Antibody substitutions at a surface of dihydrofolate reductase

The surface of dihydrofolate reductase covered here consists mostly of loops, with short stretches of strand among them. It mixes prolines and other nonpolar side chains with acidic groups and exposed backbone. The binder is an antibody Fv, with residues numbered sequentially along each chain. All structures and effects on binding are computed rather than measured, and may be mistaken.

Target: MAHVIGDRVRTLVDAPAGWPGAASFPAGTEGTVSGLPVKPSTDYGVVLDGDPDQLPASYEPDEITAAD

Starting antibody: VH: QVQLVQSGAEVKKPGASVKVSCKASWYFFITYTLNWMRQAPGQGLEWMGWIIPHKPKTKYADKFQGRVTFTLDTSISTAYMELSRLRSDDTAVYYCARIKYTRLAADYWGQGTLVTVSS VL: DVVMTQSPLSLPVTLGQPASISCRSSQSLLDSDGYTFLHWYLQKPGQSPQLLIYKVSNRFSGVPDRFSGSGSGTDFTLKISRVEAEDVGVYYCMQYSDDTYTFGQGTKLEIK

Modelled complex:
Amino acid sequence: MAHVIGDRVRTLVDAPAGWPGAASFPAGTEGTVSGLPVKPSTDYGVVLDGDPDQLPASYEPDEITAAD
Amino acid sequence: QVQLVQSGAEVKKPGASVKVSCKASWYFFITYTLNWMRQAPGQGLEWMGWIIPHKPKTKYADKFQGRVTFTLDTSISTAYMELSRLRSDDTAVYYCARIKYTRLAADYWGQGTLVTVSS
Amino acid sequence: DVVMTQSPLSLPVTLGQPASISCRSSQSLLDSDGYTFLHWYLQKPGQSPQLLIYKVSNRFSGVPDRFSGSGSGTDFTLKISRVEAEDVGVYYCMQYSDDTYTFGQGTKLEIK
Repeated sequence: MAHVIGDRVRTLVDAPAGWPGAASFPAGTEGTVSGLPVKPSTDYGVVLDGDPDQLPASYEPDEITAAD
Repeated sequence: QVQLVQSGAEVKKPGASVKVSCKASWYFFITYTLNWMRQAPGQGLEWMGWIIPHKPKTKYADKFQGRVTFTLDTSISTAYMELSRLRSDDTAVYYCARIKYTRLAADYWGQGTLVTVSS
Repeated sequence: DVVMTQSPLSLPVTLGQPASISCRSSQSLLDSDGYTFLHWYLQKPGQSPQLLIYKVSNRFSGVPDRFSGSGSGTDFTLKISRVEAEDVGVYYCMQYSDDTYTFGQGTKLEIK
């Protein structure tokens, strides 16, 4: 399933806090695709709702789904 | 494939410093934690620490605190590890690896950089 | 720091037979959110380590299904159902907790 920049997606995996002070985001968190895969990576950049840093988090295609 | 390409082998004298580079070949460099490990000849893997590109923030293993510095240049997707006051027991292959937040596991590793410390 | 202890340290195996590698932590790896960050790596001769299993039992992309991981708390196991020649190398467990990582000592798997 391909996504485009601006698509609303929902995560299928948890993103636990990866360092002290980082936010965690459970599976089911919605976000907006902000970057497309650039080979050799398959990852999308997704800005998650509620991320205080508003930076793209990396998700593989099978880790996200269309929100609608 | 995802690639982390490290700088070439180094030979150093005791007391010197070494700086190893690790260049990512993909676009989303800042969305991963970069980790450094080393492996002395015939020995196991040893974690040295990590850097978070976007804060930035570092964590060093206690053994290396005060001797190691991690830096990065996000404009060229490159991380650096500098180890100072080298000793002969710092002879090792040094690896960088990325850690993805959803797994907290090192999924891709650089090819390794042999650093030899001898008088 | 969390100490990871592997056994055996040397594992000669007949081609086609099963293999089992144990990893024990000095404290529980079950965190307060219910996660366990215990991973397995293979370092083939002359190569960088490669991820096999993450978070106890999840196979990384491209890893054959003859590899499996299990365990909880302080005790974890990597199993290979039928050892092939390409499985030769050193196996490491690794844990993440308290913003740090530690490796086991390694288990060298050889075909006898």

Each step modifies the current lead, the best design so far. At first this is the starting antibody, whose placement on the target is too uncertain to assign contacts.

Step 1. Heavy Tyr32 to Phe removes a hydroxyl from a CDR-H1 ring with no established partners. The modelled interface is essentially unchanged, and Tyr stays. The variant's placement is also uncertain, so this says little about the hydroxyl's role.

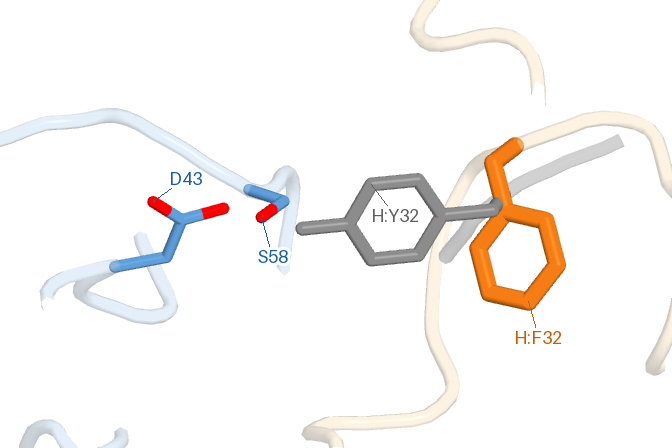
Heavy Tyr32 to Phe, with the old side chain in gray, the new one in orange, and target Asp43 and Ser58 in blue. Only one of the repeated predictions is pictured each time, with dashes for its possible hydrogen bonds; a bond that most other predictions lack is treated as absent in the text.

Step 2. Light Asp99 to Ser takes a negative charge out of CDR-L3, where the aspartate's contacts are unknown. Predicted stability stays about level, and the substitution is not kept. The serine rests against target Pro20, apparently to little benefit.

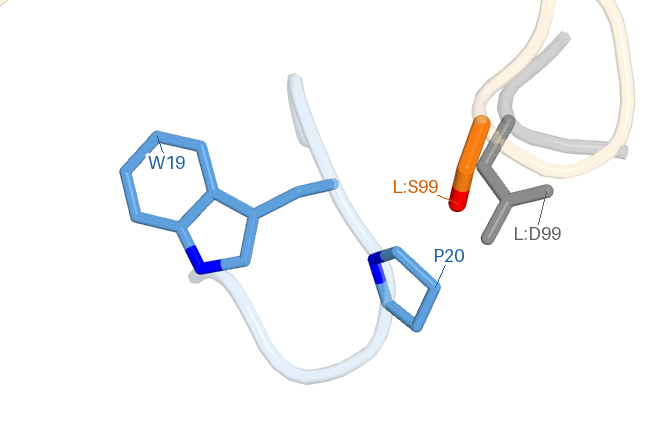
Light Asp99 to Ser, beside target Trp19 and Pro20.

Step 3. Heavy Ile52 to Phe exchanges a branched CDR-H2 side chain, its partners undefined, for an aromatic ring. This is predicted to destabilize the complex, so Ile remains. The ring may be too bulky, but there is no reliable geometry to confirm that.

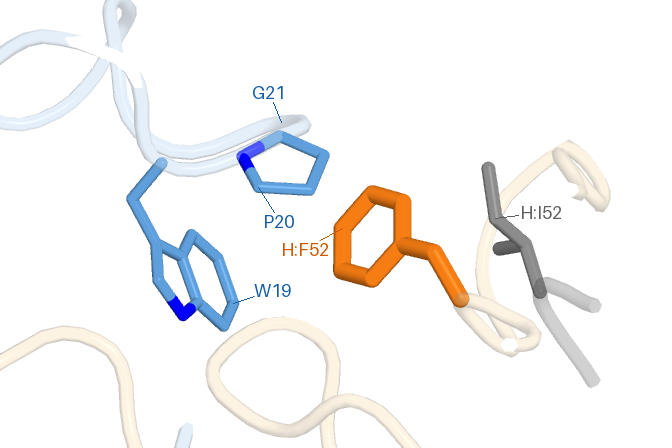
Heavy Ile52 to Phe, near target Trp19, Pro20 and Gly21.

Step 4. Heavy Thr102 to Tyr enlarges a CDR-H3 residue whose contacts are unresolved. The modelled interface neither improves nor deteriorates, and Thr is retained. The tyrosine cannot be assigned a partner either.

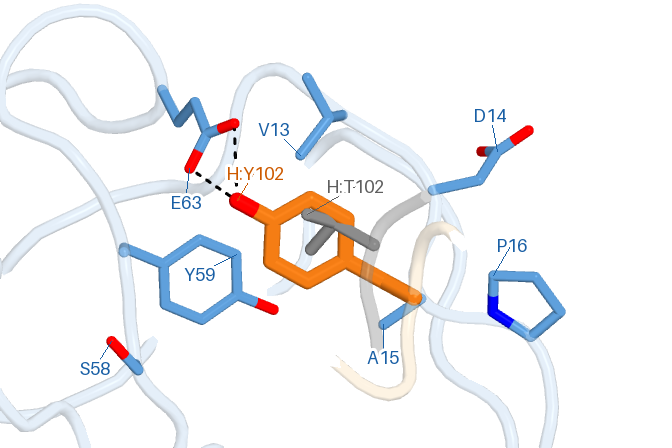
Heavy Thr102 to Tyr, with target Val13, Ala15, Tyr59 and Glu63.

Step 5. Heavy Arg103 to Tyr replaces a positive CDR-H3 side chain, also without defined contacts, with a neutral ring. The modelled interface deteriorates and Arg stays. The antibody's position remains unclear, leaving the loss unexplained.

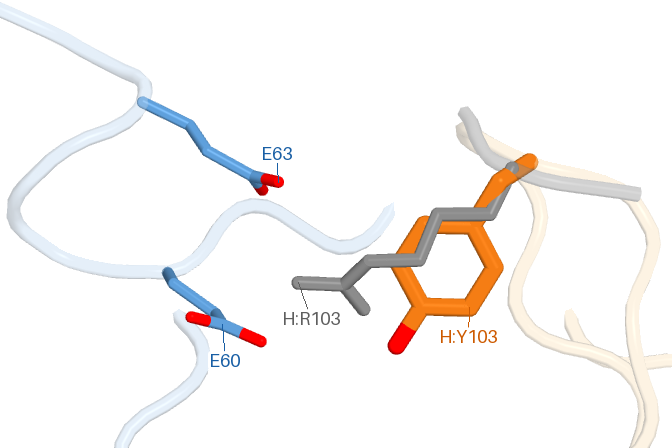
Heavy Arg103 to Tyr, near target Glu60 and Glu63.

Step 6. Heavy Lys100 to Ala cuts a long CDR-H3 side chain of uncertain surroundings down to a methyl group. The complex is predicted to be destabilized, so Lys is kept. No contacts can be read for the alanine, but losing a positive charge could plausibly reduce attraction to this acidic target.

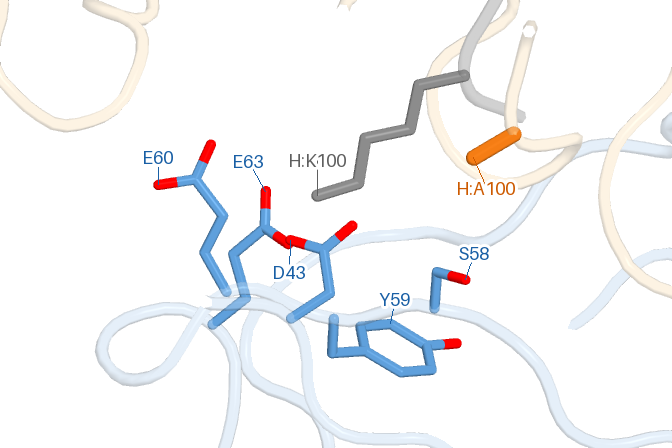
Heavy Lys100 to Ala, with target Asp43, Ser58, Glu60 and Glu63.

Step 7. Light Tyr35 to Asn puts a small amide in place of a CDR-L1 ring whose partners are undetermined. The modelled interface deteriorates, and the starting antibody remains the current lead. Lost aromatic surface is a possible cause, though the structure is too uncertain to show it.

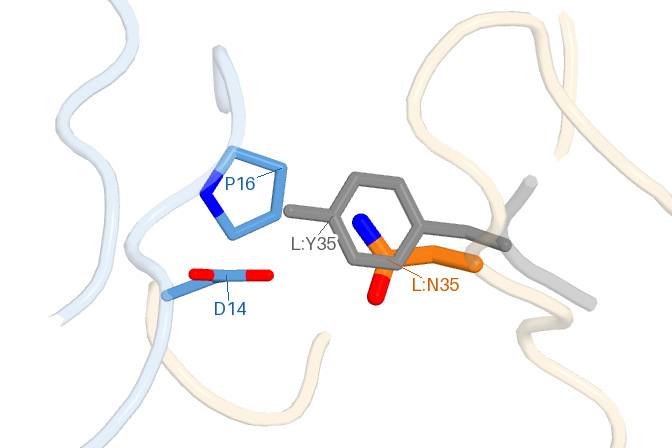
Light Tyr35 to Asn, beside target Asp14 and Pro16.

Step 8. Heavy Lys57 to Ile in CDR-H2 is paired with heavy Tyr101 to Trp in CDR-H3; neither old residue has assignable contacts. The pair is predicted to stabilize the complex, and this variant becomes the current lead. The antibody now has a defined position, with heavy Trp101 nestled among target Ala15, Phe25, Leu48, Ala57 and Tyr59, and heavy Ile57 grazing target Trp19. The larger indole probably fills that nonpolar patch well, but neither substitution is tested alone, so the credit belongs to the pair.

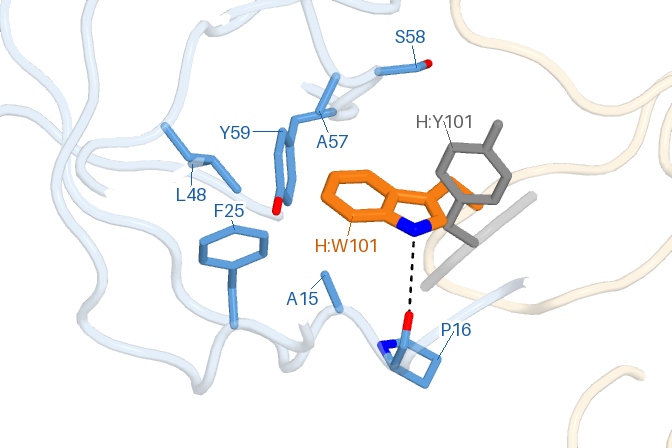
Heavy Tyr101 to Trp, among target Ala15, Phe25, Leu48, Ala57 and Tyr59.

Step 9. Heavy Trp26 to Gly removes a CDR-H1 side chain at a position that only brushes target Ser41. The modelled interface deteriorates, so Trp stays. The glycine forms a backbone hydrogen bond with target Ser41, and some packing is gained elsewhere. However, heavy Phe28 leaves target Tyr44 and Gly45, and heavy Thr31 loses its hydrogen bond to the backbone of target Pro56. The tryptophan may help by holding its loop in shape.

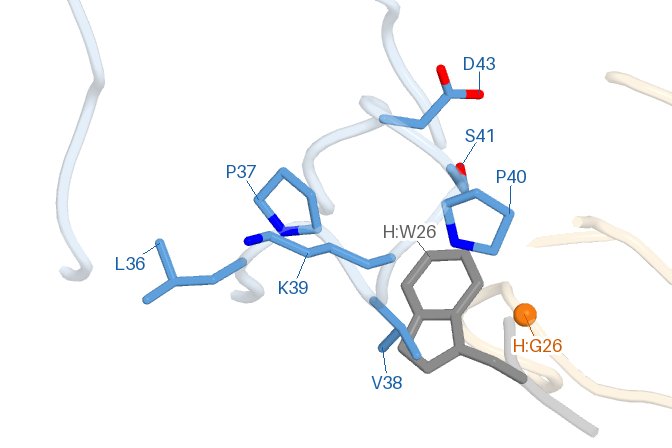
Heavy Trp26 to Gly, alongside target Val38, Pro40 and Ser41.

Step 10. Heavy Arg103 to Phe replaces a residue that forms salt bridges with target Glu60 and Glu63. Predicted stability hardly moves, and Arg is retained. The ring finds no lasting partner and heavy Lys100 loses its hydrogen bond to the backbone of target Ser58, while heavy Trp50 gains contact with target Trp19. The arginine's salt bridges thus seem dispensable in this design, although Tyr fares worse than Arg in the starting antibody.

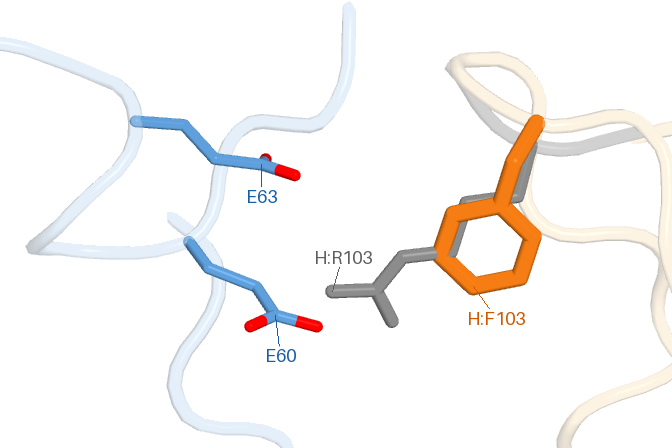
Heavy Arg103 to Phe, near target Glu60 and Glu63.

Step 11. Heavy Lys100 to Phe alters a residue that forms salt bridges with target Asp43 and Glu63, hydrogen bonds to the backbone of target Ser58 and lies against target Glu60. The substitution is predicted to destabilize the complex severely and is dropped. The antibody can no longer be placed reliably, probably because a nonpolar ring cannot satisfy the acidic and backbone groups around the lysine's amine.

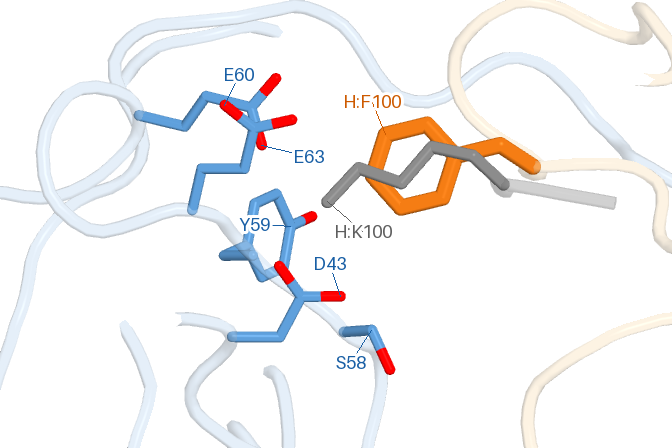
Heavy Lys100 to Phe, with target Asp43, Ser58, Glu60 and Glu63.

Step 12. Heavy His54 to Phe changes a CDR-H2 ring that sits against target Trp19 and Leu55. The modelled interface holds about steady, and His stays. Phe keeps those contacts and reaches target Asp53, while heavy Ile57 settles against target Trp19. Heavy Lys55 loses its salt bridge to target Asp53, which may cancel the added packing.

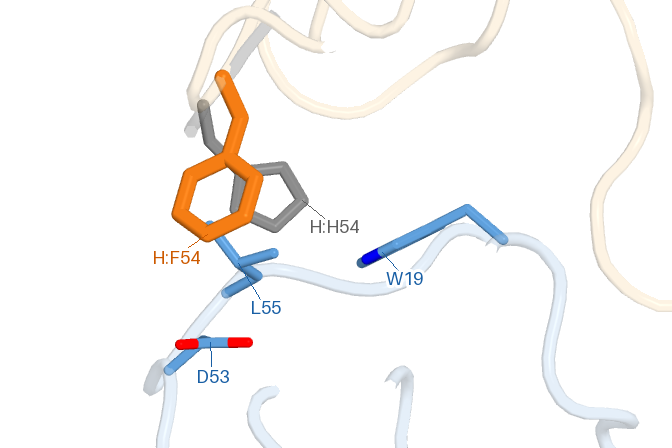
Heavy His54 to Phe, beside target Trp19, Asp53 and Leu55.

Step 13. Heavy Lys100 to His comes with heavy Thr102 to Ile. The lysine engages target Asp43, Ser58, Glu60 and Glu63; the threonine touches target Val13, Ala15 and Tyr59 and hydrogen bonds to target Glu63. Together they are predicted to destabilize the complex, and neither is kept. His makes no persistent contact, and Ile retains only target Ala15 and Tyr59. Heavy Tyr32 and Arg98 also let go of target Asp43, and heavy Trp101 of target Leu48. A disrupted polar network is the likely cause, though each substitution's share is unknown.

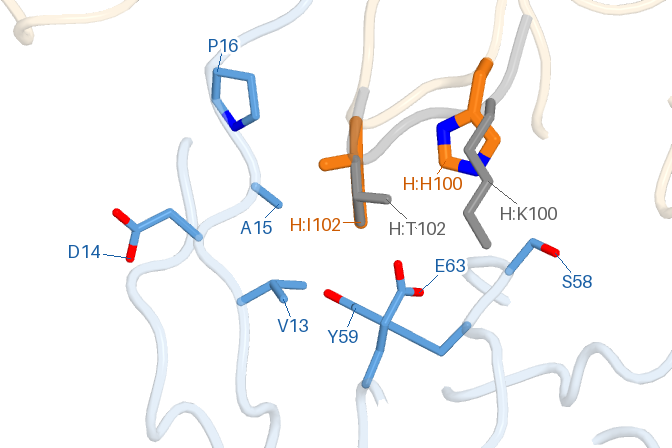
Heavy Lys100 to His and Thr102 to Ile, with target Val13, Ala15, Ser58, Tyr59 and Glu63.

Step 14. Heavy Trp26 to Gly is combined with heavy Lys55 to Arg in CDR-H2. The tryptophan skims target Ser41, while the lysine lies on target Trp19 and pairs with target Asp53. The modelled interface deteriorates, leaving the current lead in place. Arg keeps the salt bridge but loses the packing, and Gly makes only glancing contact with target Val38 and Ser41. Heavy Phe28 and Thr31 lose contacts much as in step 9, so the glycine could account for the result.

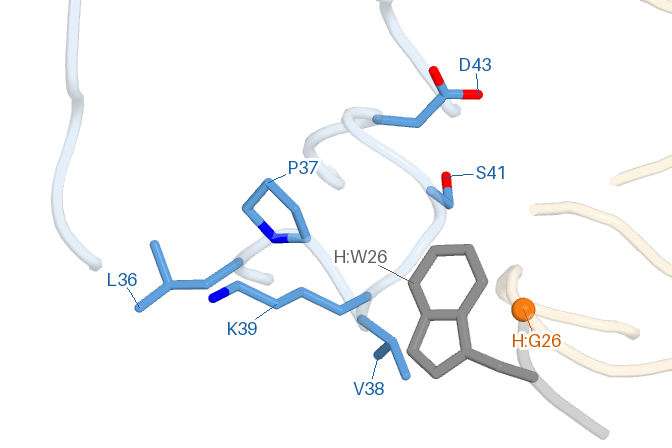
Heavy Trp26 to Gly, near target Leu36, Val38 and Ser41.

Step 15. Light Asp99 to Gly removes a side chain that rests on target Pro20. The modelled interface improves, and the substitution joins the current lead. Gly only grazes that proline, while heavy Trp50 gains packing against target Trp19 and heavy Thr31 loses its hydrogen bond to target Pro56. Ser also removes the charge but brings no gain in the starting antibody, so glycine's small size or backbone freedom may be what helps. The different backgrounds make that comparison tentative.

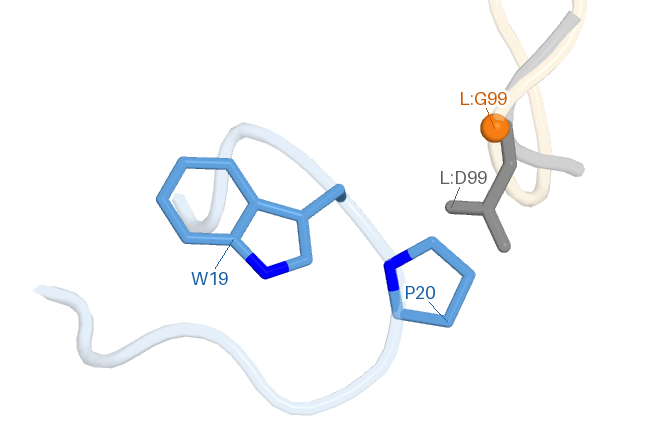
Light Asp99 to Gly, beside target Trp19 and Pro20.

Step 16. Heavy Phe28 to Asn replaces a CDR-H1 ring that has no consistent target contact in the current lead. This is predicted to stabilize the complex greatly and is carried forward. Asn itself only brushes target Gly35, Leu36 and Val38. Nearby, heavy Trp26 gains packing against target Pro40 and a hydrogen bond from its backbone to target Ser41, while heavy Thr31 bonds backbone to backbone with target Ser58. The smaller polar residue probably lets the loop seat better. That appears to outweigh the lost contacts of heavy Arg98, Lys100 and Thr102 with target Asp43, Glu60 and Glu63, respectively.

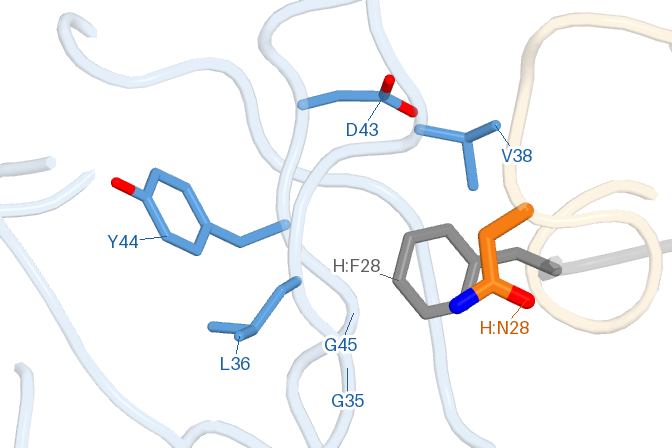
Heavy Phe28 to Asn, with target Gly35, Leu36, Val38 and Tyr44.

Step 17. Heavy Lys100 to Gln puts a neutral amide where the lysine hydrogen bonds to the backbone and side chain of target Ser58 and forms a salt bridge with target Glu63. The modelled interface deteriorates sharply, so Lys stays. Gln scarcely reaches target Ser58. Heavy Trp101 loses target Pro16, Phe25 and Leu48, although it and heavy Lys55 gain contact with target Leu55. The lysine's charge and reach seem to help hold the neighboring tryptophan in its patch.

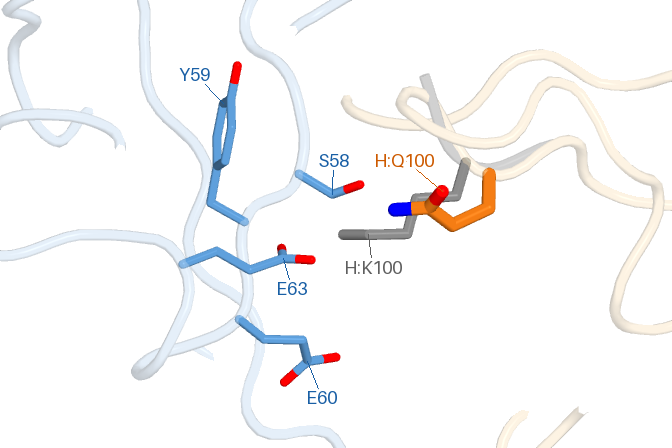
Heavy Lys100 to Gln, with target Ser58, Tyr59, Glu60 and Glu63.

The best design overall is the one from step 16, carrying heavy Phe28 to Asn, Lys57 to Ile and Tyr101 to Trp, with light Asp99 to Gly. Its interface is modelled with confidence, and the complex is predicted to be far more stable than the starting one.

Final antibody: VH: QVQLVQSGAEVKKPGASVKVSCKASWYNFITYTLNWMRQAPGQGLEWMGWIIPHKPITKYADKFQGRVTFTLDTSISTAYMELSRLRSDDTAVYYCARIKWTRLAADYWGQGTLVTVSS VL: DVVMTQSPLSLPVTLGQPASISCRSSQSLLDSDGYTFLHWYLQKPGQSPQLLIYKVSNRFSGVPDRFSGSGSGTDFTLKISRVEAEDVGVYYCMQYSDGTYTFGQGTKLEIK

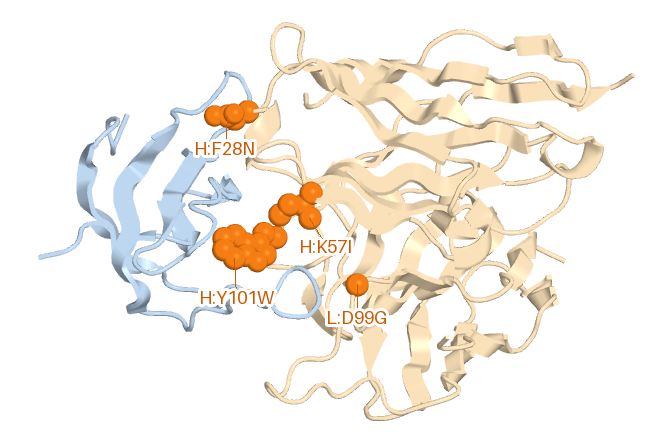
The whole final complex, with the target in pale blue, the antibody in pale orange and the side chains that differ from the start as orange spheres.

Against this target, the predictions favor a CDR-H3 that sets a positive charge beside a large aromatic ring. Heavy Lys100 ties into target Ser58 and Glu63, and every variant replacing it fares worse. Heavy Trp101, introduced together with heavy Ile57, covers target Ala15, Phe25, Leu48 and Ala57 and hydrogen bonds to the backbone of target Pro16.

Around that center, they favor nonpolar packing: heavy Trp50, Ile52 and Ile57 against target Trp19, and heavy Leu104 with light Tyr35 and Phe37 against target Pro16. They also favor Trp at heavy 26, a small polar Asn at heavy 28 and Gly at light 99, apparently for how these let other residues settle. Heavy 54 and 103 tolerate Phe without gain. The substitutions to avoid, on these predictions, are an uncharged residue at heavy 100, Gly at heavy 26 and, on the less certain evidence of the starting antibody, Phe at heavy 52, Tyr at heavy 103 and Asn at light 35.